Scientist: The target is a fibronectin type III-like domain-containing protein from Bacillaceae: MYPFGFGLSYTSFNFENLAVNSPEVTKESLVTISIDVSNTGLRAGEEVVQLYISDVVASRVRPVKELKGFKKINLQPGERQTVTFEIDINSLGFYNEAMEYIIEPGLFKVFIGSNSQEGIEGEFRVVEK

The starting minibinder is: QNEGRLSEEEMDRILEYLRQMYEEWIRNRSMSRAEFMNEVYSYLMQMRRENGIPYSYVRELMRRFVEMMKALQ

This is the structural model for those sequences.
């Protein structure tokens, strides 16, 4: 069965209160990112909550925004749920021309929404030890 | 019960496939070395997600692959 395929379910969802557990993290740590999702419509519905992360410093050759997680939730009318993602900072790196895996220090943008275009933003900074 | 695991034999088979990708890349030169490395990384990341394999395996495979590429230069 395939109840989605309609980016719009029969109800509406609101995203708010994006929170990052620390504004600064090192490459050896985890970052915890959360968001509140509410069903603001009149019917029960399902939402696929998508997390994207991008490295703001444009030294990479790869796309700037990458899907790093998603969670499917079901909400009754008026119901609110907090969705949490844990991201290993070590997974945010890339390979350079010297074939070294590096994690660039600097600002990273977080985006959580129903797709890559609709959602809310947050940020955190990867710092050197 | 647990996440997927890779035996050393399976690791070797994956490495052999990566070596073939490297030989094709060298022959074609269709992208930069950084672009190629990140394509391989993306392939392994997709493979691990599809098979429920811990990220640590991708890290080890990439480490071995880089060693192999350096030895072939």
């Amino acid at each position: 069965m395939y109840p989605f395929g309609f980016g719009l379910s029969y109800t509406s969802f609101n995203f708010e209160n994006l929170a990052v557990n620390s504004p600064e993290v090192t490459k050896e740590s985890l970052v915890t990112i959360s968001i509140d999702v509410s069903n603001t419509g009149l019917r029960a519905g399902e939402e696929v909550v998508q997390l994207y992360i991008s490295d703001v410093v444009a030294s990479r050759v790869r796309p700037v925004k990458e899907l790093k997680g998603f969670k499917k939730i079901n909400l009754q009318p008026g119901e609110r749920q907090t969705v949490t993602f844990e991201i290993d900072i070590n997974s945010l790196g890339f390979y350079n021309e010297a074939m070294e895996y590096i994690i660039e220090p600097g600002l990273f943008k977080v985006f959580i929404g129903s797709n890559s275009q609709e959602g809310i933003e947050g940020e955190f900074r990867v710092v050197e030890k | 019960q647990n996440e997927g695991r890779l035996s050393e034999e399976e690791m070797d088979r994956i490495l052999e496939y990566l070596r073939q990708m490297y030989e094709e890349w060298i022959r074609n030169r269709s992208m930069s070395r950084a672009e190629f490395m990140n394509e391989v990384y993306s392939y392994l990341m997709q493979m691990r997600r599809e098979n429920g394999i811990p990220y640590s395996y991708v890290r080890e495979l990439m480490r071995r692959f880089v060693e192999m590429m350096k030895a072939l230069q």

Colleague: All structures and binding effects here are computed, and only experiments could confirm them.

Scientist: Should the binder substitutions N38→H and R59→M go into the affinity-maturation round?

Colleague: No; they are predicted to undermine binding. N38, in the binder's second helix, contacts target R62 and Y95 and hydrogen-bonds to the Y95 backbone, while R59, in the third, only grazes target N90. The mutant cannot be placed reliably, so blaming a lost hydrogen bond is a guess.

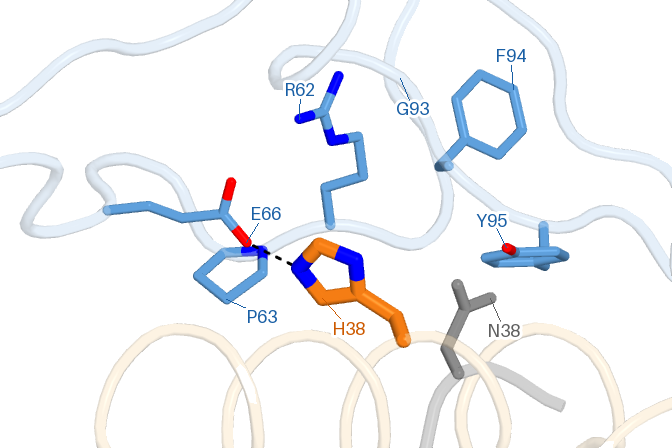
N38→H near target R62, F94 and Y95, with the old side chain gray, the new one orange and target residues blue. These views use one predicted model apiece and draw its polar contacts as dashes; the discussion ignores those that don't recur across predictions.

Scientist: Should I expect R33→I to boost binding?

Colleague: Yes, a boost is predicted, making this the running best. In the second helix, isoleucine keeps arginine's contacts with target E97 and M99, although binder positions 33 and 34 both lose hydrogen bonds to E97. A compact hydrophobic side chain may suit that methionine better than a long, charged one.

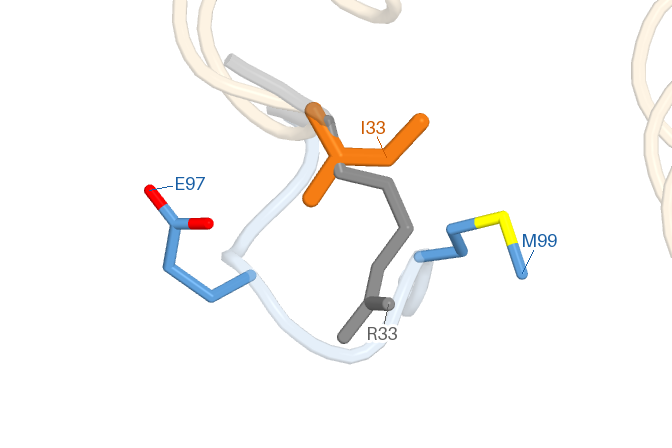
R33→I beside target E97 and M99.

Scientist: How do Y55→M and Q73→M look for binding?

Colleague: Unremarkable, with predicted binding about unchanged, so neither is kept. Y55, in the binder's third helix, touches target S91 and hydrogen-bonds to target Y101 and the N90 backbone. The binder's terminal Q73 brushes target M99. Neither methionine makes lasting contact, and the contacts don't explain why that costs so little.

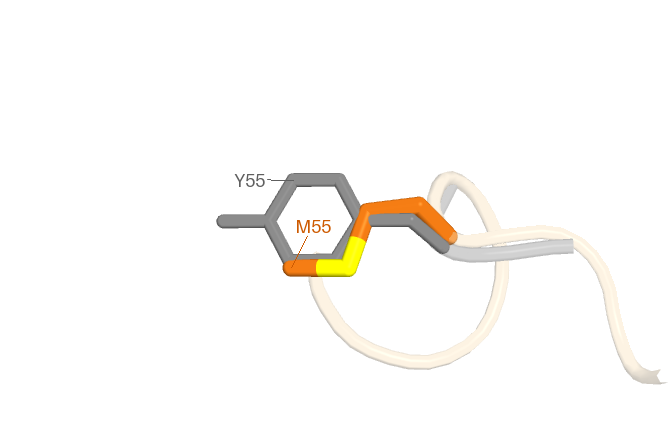
Y55→M, with the old binder laid onto the new pose and no target residue close enough to draw.

Scientist: Would Q73→N strengthen how the binder grips the target?

Colleague: No, modelled binding stays roughly where it is, and Q73 remains. The shorter amide gives up a marginal contact with target M99, suggesting that this end of the binder contributes little.

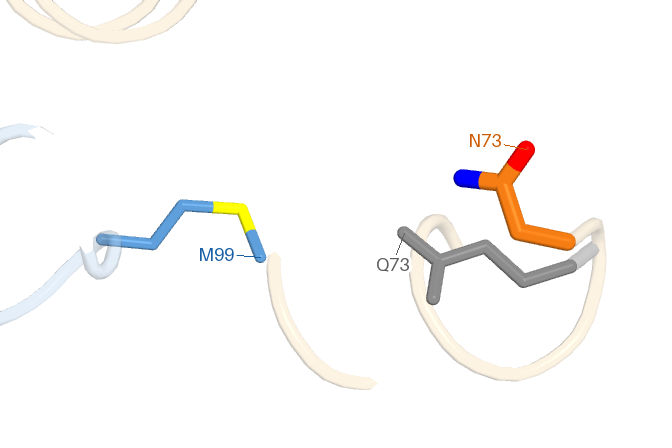
Q73→N near target M99.

Scientist: Should Y41→H and M45→Y go into the maturation round?

Colleague: Yes; they boost predicted binding greatly and join the running best. Both sit in the second helix. Where methionine only skims target S91, Y45 rests against target K68 and S91 and hydrogen-bonds to the K68 backbone. H41 stays against target Y95 and Y101 but lacks tyrosine's hydrogen bonds to Y101 and the S91 backbone. Binder R49 also gains contact with target F70. The new tyrosine plausibly supplies an anchor, though this pair alone cannot assign credit.

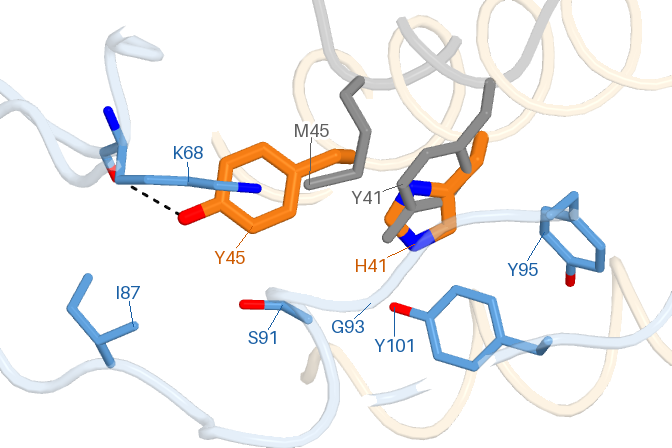
Y41→H and M45→Y among target K68, S91, Y95 and Y101.

Scientist: Should I expect a boost from Y55→P with K70→P?

Colleague: No, expect a steep decline, with no dependable bound structure. In the running best, Y55 contacts target D88, N90, S91 and Y101, and K70 leans on target M99. Proline cannot donate a backbone hydrogen bond, so two of them may distort the third helix.

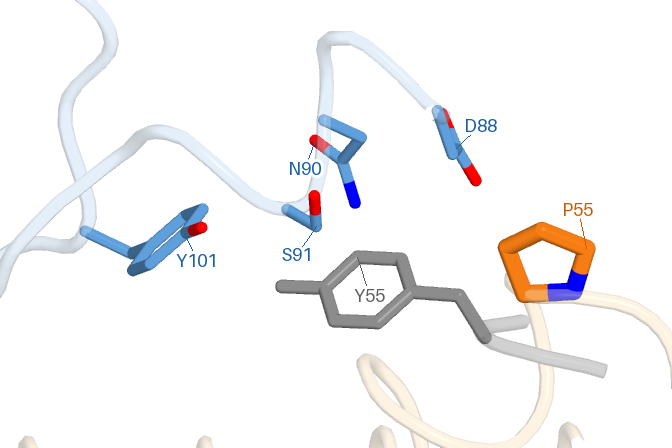
Y55→P near target D88, N90, S91 and Y101.

Scientist: How do M37→L and S42→R look for binding?

Colleague: Promising: computed binding improves, and both second-helix substitutions carry forward. Leucine keeps methionine's contact with target Y95 and adds target M99, which binder V66 now also touches. Serine has no steady partner, whereas R42 forms a salt bridge with target E66. Better hydrophobic fit, charge pairing or both could be responsible.

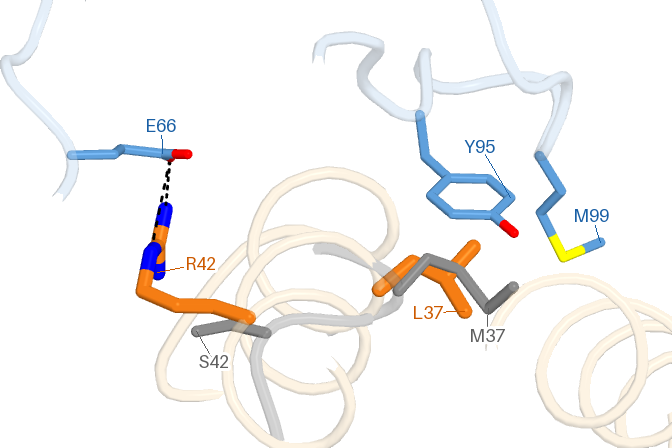
M37→L and S42→R with target E66, Y95 and M99.

Scientist: Would A34→K and Y55→L strengthen the grip?

Colleague: No, they sharply weaken the predicted grip, leaving the binder's placement uncertain. Binder A34 nestles against target N96 and E97, where lysine may not fit, and leucine cannot reproduce Y55's hydrogen bonds to target N90 and Y101. Either substitution could be at fault.

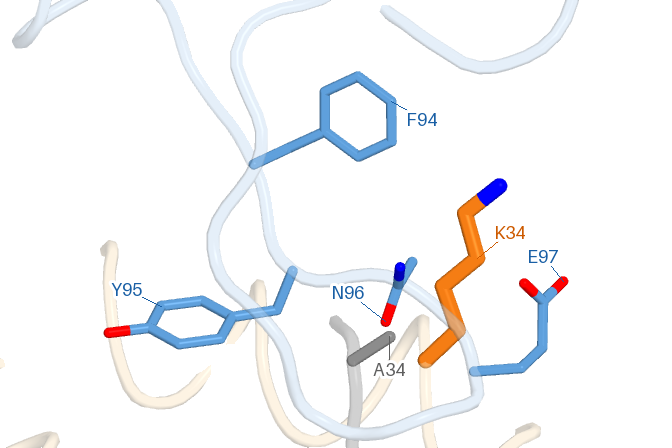
A34→K beside target N96 and E97.

Scientist: Do I33→Y and L37→Y belong in the maturation round?

Colleague: No; they seem to undermine binding severely in the predictions. Binder I33 lies against target E97 and M99, and L37 against target Y95 and M99. Two bulky rings a helical turn apart might crowd this patch, but there is no trustworthy pose to show it.

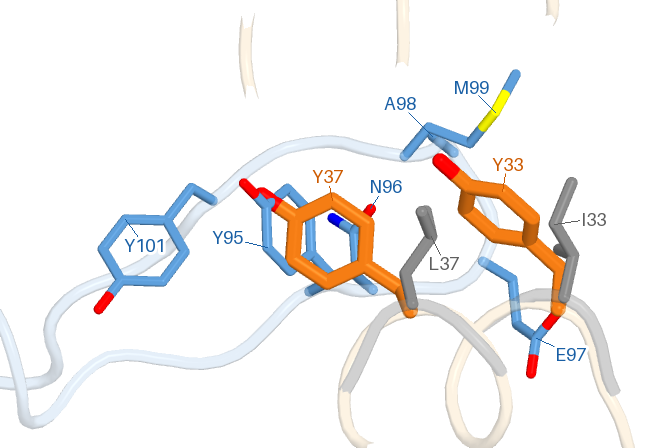
I33→Y and L37→Y laid onto the earlier design's pose, near target Y95, E97 and M99.

Scientist: Should I expect the reversions H41→Y and Y45→M to boost binding?

Colleague: No, expect a decline. Binder Y41 regains its hydrogen bonds to target S91 and Y101, but M45 loses target K68 and scarcely reaches S91. Binder Q46 also loses a hydrogen bond to the target's L67 backbone, and binder R49 leaves target F70. The restored bonds apparently cannot compensate.

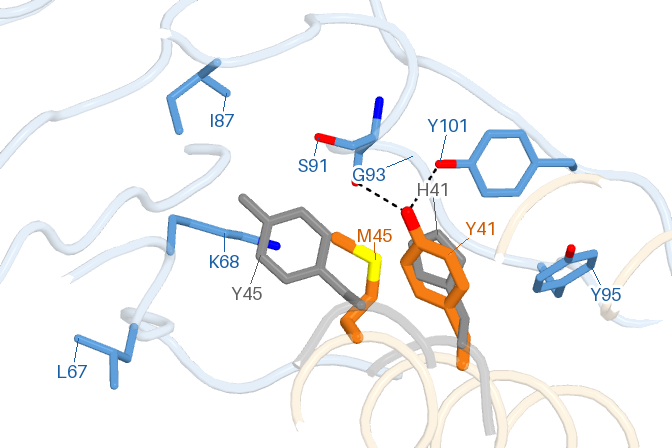
H41→Y and Y45→M among target K68, S91, Y95 and Y101.

Scientist: How does Y45→M look by itself?

Colleague: Very poor; predicted binding deteriorates greatly. The hydrogen bond to the target's K68 backbone disappears again, along with the neighbouring contacts to target L67 and F70. This isolates binder Y45 as important, perhaps because it steadies that whole stretch of helix. Since the double reversion fares less badly, histidine at binder position 41 is not necessarily an advantage on its own.

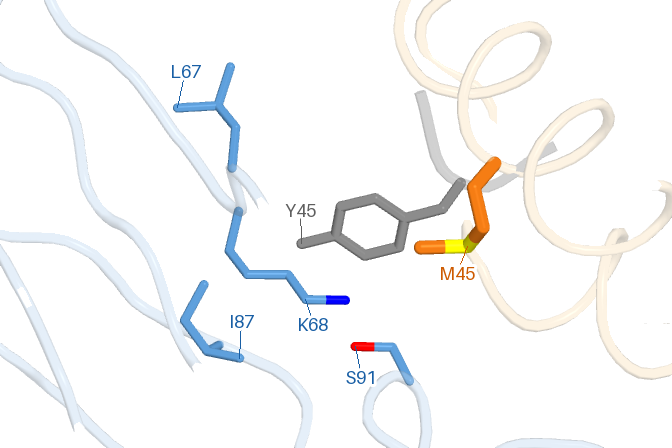
Y45→M near target L67, K68 and S91.

Scientist: Would Y45→F with M62→F tighten the grip?

Colleague: No, the modelled grip is far weaker, and no convincing pose emerges. Phenylalanine lacks the hydroxyl that binder Y45 offers the target's K68 backbone. In the third helix, a rigid ring may also fit against target Y95 less well than flexible M62. The two effects cannot be separated here.

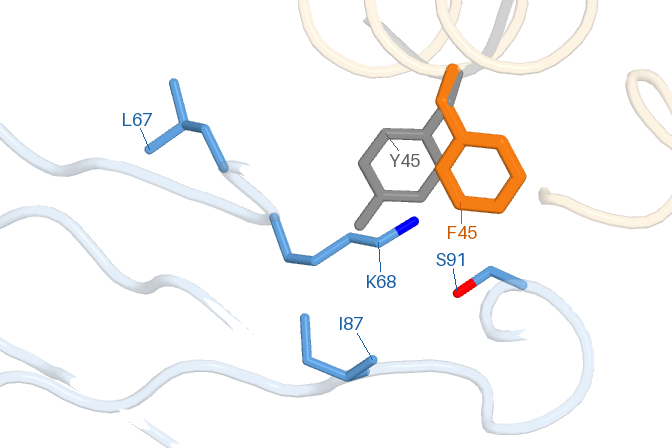
Y45→F laid onto the earlier design's pose, near target K68 and S91.

Scientist: Should Y55→L and V66→M go into the maturation round?

Colleague: No; they are expected to undermine binding badly. M66 keeps valine's contact with target M99 and adds Y95, but L55 loses tyrosine's hold on target D88, N90, S91 and Y101. Binder Y45 and Q46 also lose their hydrogen bonds to the target backbone. Given the earlier tolerance of methionine at 55, the damage may reflect leucine's shape, the substitution at 66, or greater reliance on Y55 in this design.

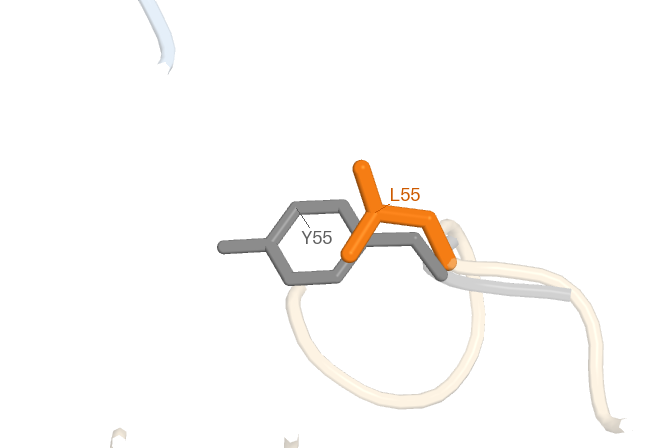
Y55→L, with the old binder laid onto the new pose and no target residue near enough to show.

Scientist: Should I expect L37→P to improve binding?

Colleague: No, expect a large decline. Proline still touches target Y95 but loses M99. Binder S32 loses its hydrogen bond to target E97, and binder I33 parts from target E97 and M99. Proline probably disturbs the start of the second helix, displacing its neighbours.

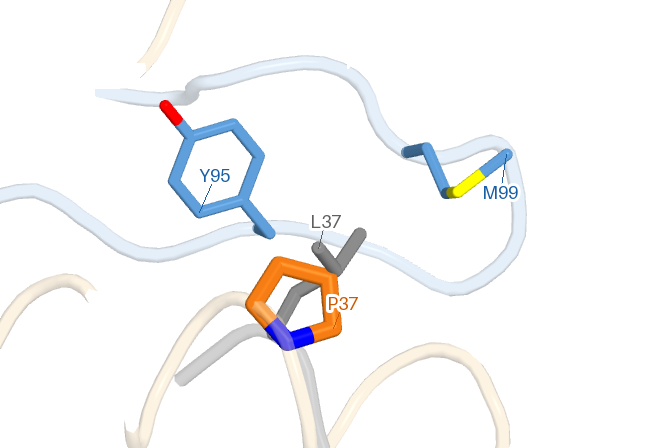
L37→P beside target Y95 and M99.

Scientist: How does I33→Y alone look for binding?

Colleague: Poor; computed binding deteriorates. Tyrosine retains target M99 but loses E97. Farther away, binder Y55 loses its bond to the target's N90 backbone, while binder R49 gains target G69. With isoleucine beating both arginine and tyrosine, this site seems to prefer something compact and nonpolar.

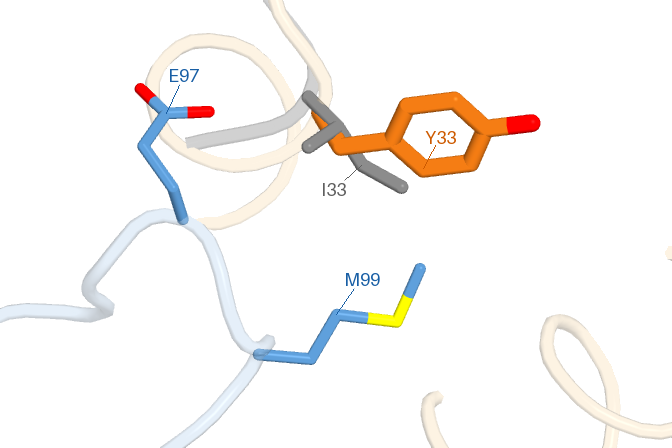
I33→Y beside target E97 and M99.

Scientist: Would Q46→I and R49→I strengthen the grip?

Colleague: Yes, they strengthen predicted binding, and this mutant becomes the running best. Late in the second helix, I46 trades glutamine's hydrogen bond to the target's L67 backbone for packing against target L67 and F70. I49 keeps arginine's contact with F70. Covering this hydrophobic patch with nonpolar side chains plausibly outweighs losing that bond and the one from binder Y55 to target N90.

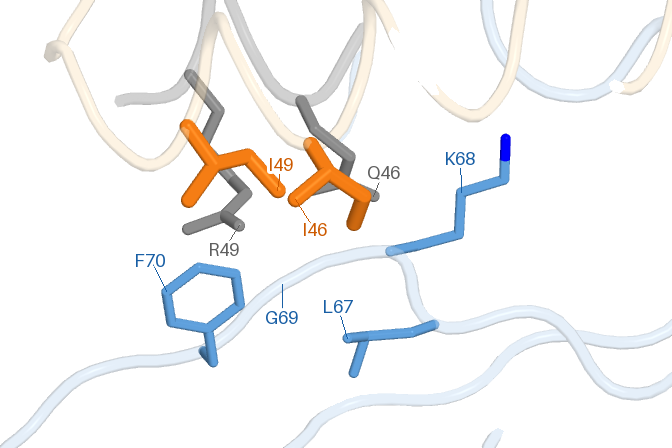
Q46→I and R49→I near target L67 and F70.

Scientist: Should Y45→H and E50→M go into the maturation round?

Colleague: No; they are predicted to reduce binding. H45 touches and hydrogen-bonds to target K68, but tyrosine's bond to the backbone and its contact with target S91 are gone, perhaps because histidine is shorter. M50 meets target F70, as glutamate does. Binder I46 also loses target L67, and binder Y55 loses target D88. Position 45 is the likelier cause, though it is not isolated.

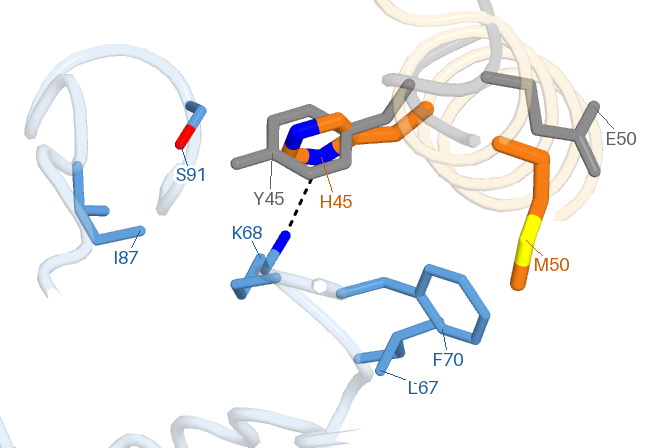
Y45→H and E50→M among target K68, F70 and S91.

Scientist: Which design comes out best overall?

Colleague: The one carrying R33→I, M37→L, Y41→H, S42→R, M45→Y, Q46→I and R49→I. It has a confidently modelled interface and is predicted to bind far better than the start: QNEGRLSEEEMDRILEYLRQMYEEWIRNRSMSIAEFLNEVHRYLYIMRIENGIPYSYVRELMRRFVEMMKALQ

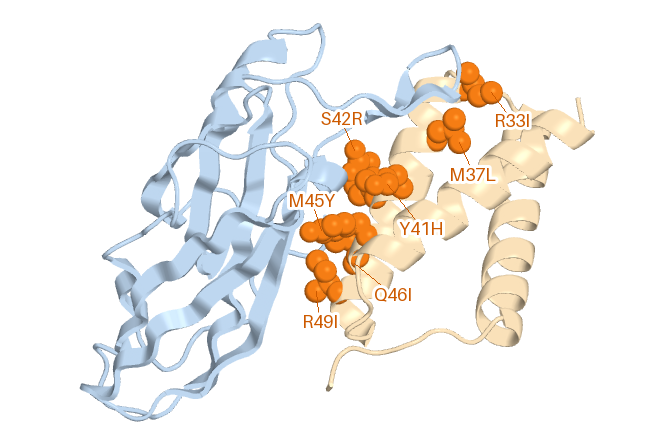
The final complex, with the target pale blue, the binder pale orange and side chains that differ from the start as orange spheres.

Scientist: So what does this target want from a binder?

Colleague: The predictions favor a second helix with tyrosine at 45, reaching the target's K68 backbone, between two hydrophobic patches. On one side, aliphatic residues at binder positions 33 and 37 cover target M99 and Y95. On the other, isoleucines at 46 and 49 cover target L67 and F70. The favored binder also has a small A34, N38 bonding to the target's Y95 backbone, a ring at 41 against target Y95 and Y101, and R42 pairing with target E66. Its third helix adds Y55 near target N90 and S91. Support is most direct at 33 and 45, since most other substitutions come in pairs.

The predictions argue against prolines in these helices, tyrosine at 33 and replacing Y45. More tentatively, they discourage extra bulk at binder positions 34 and 37, and leucine at 55.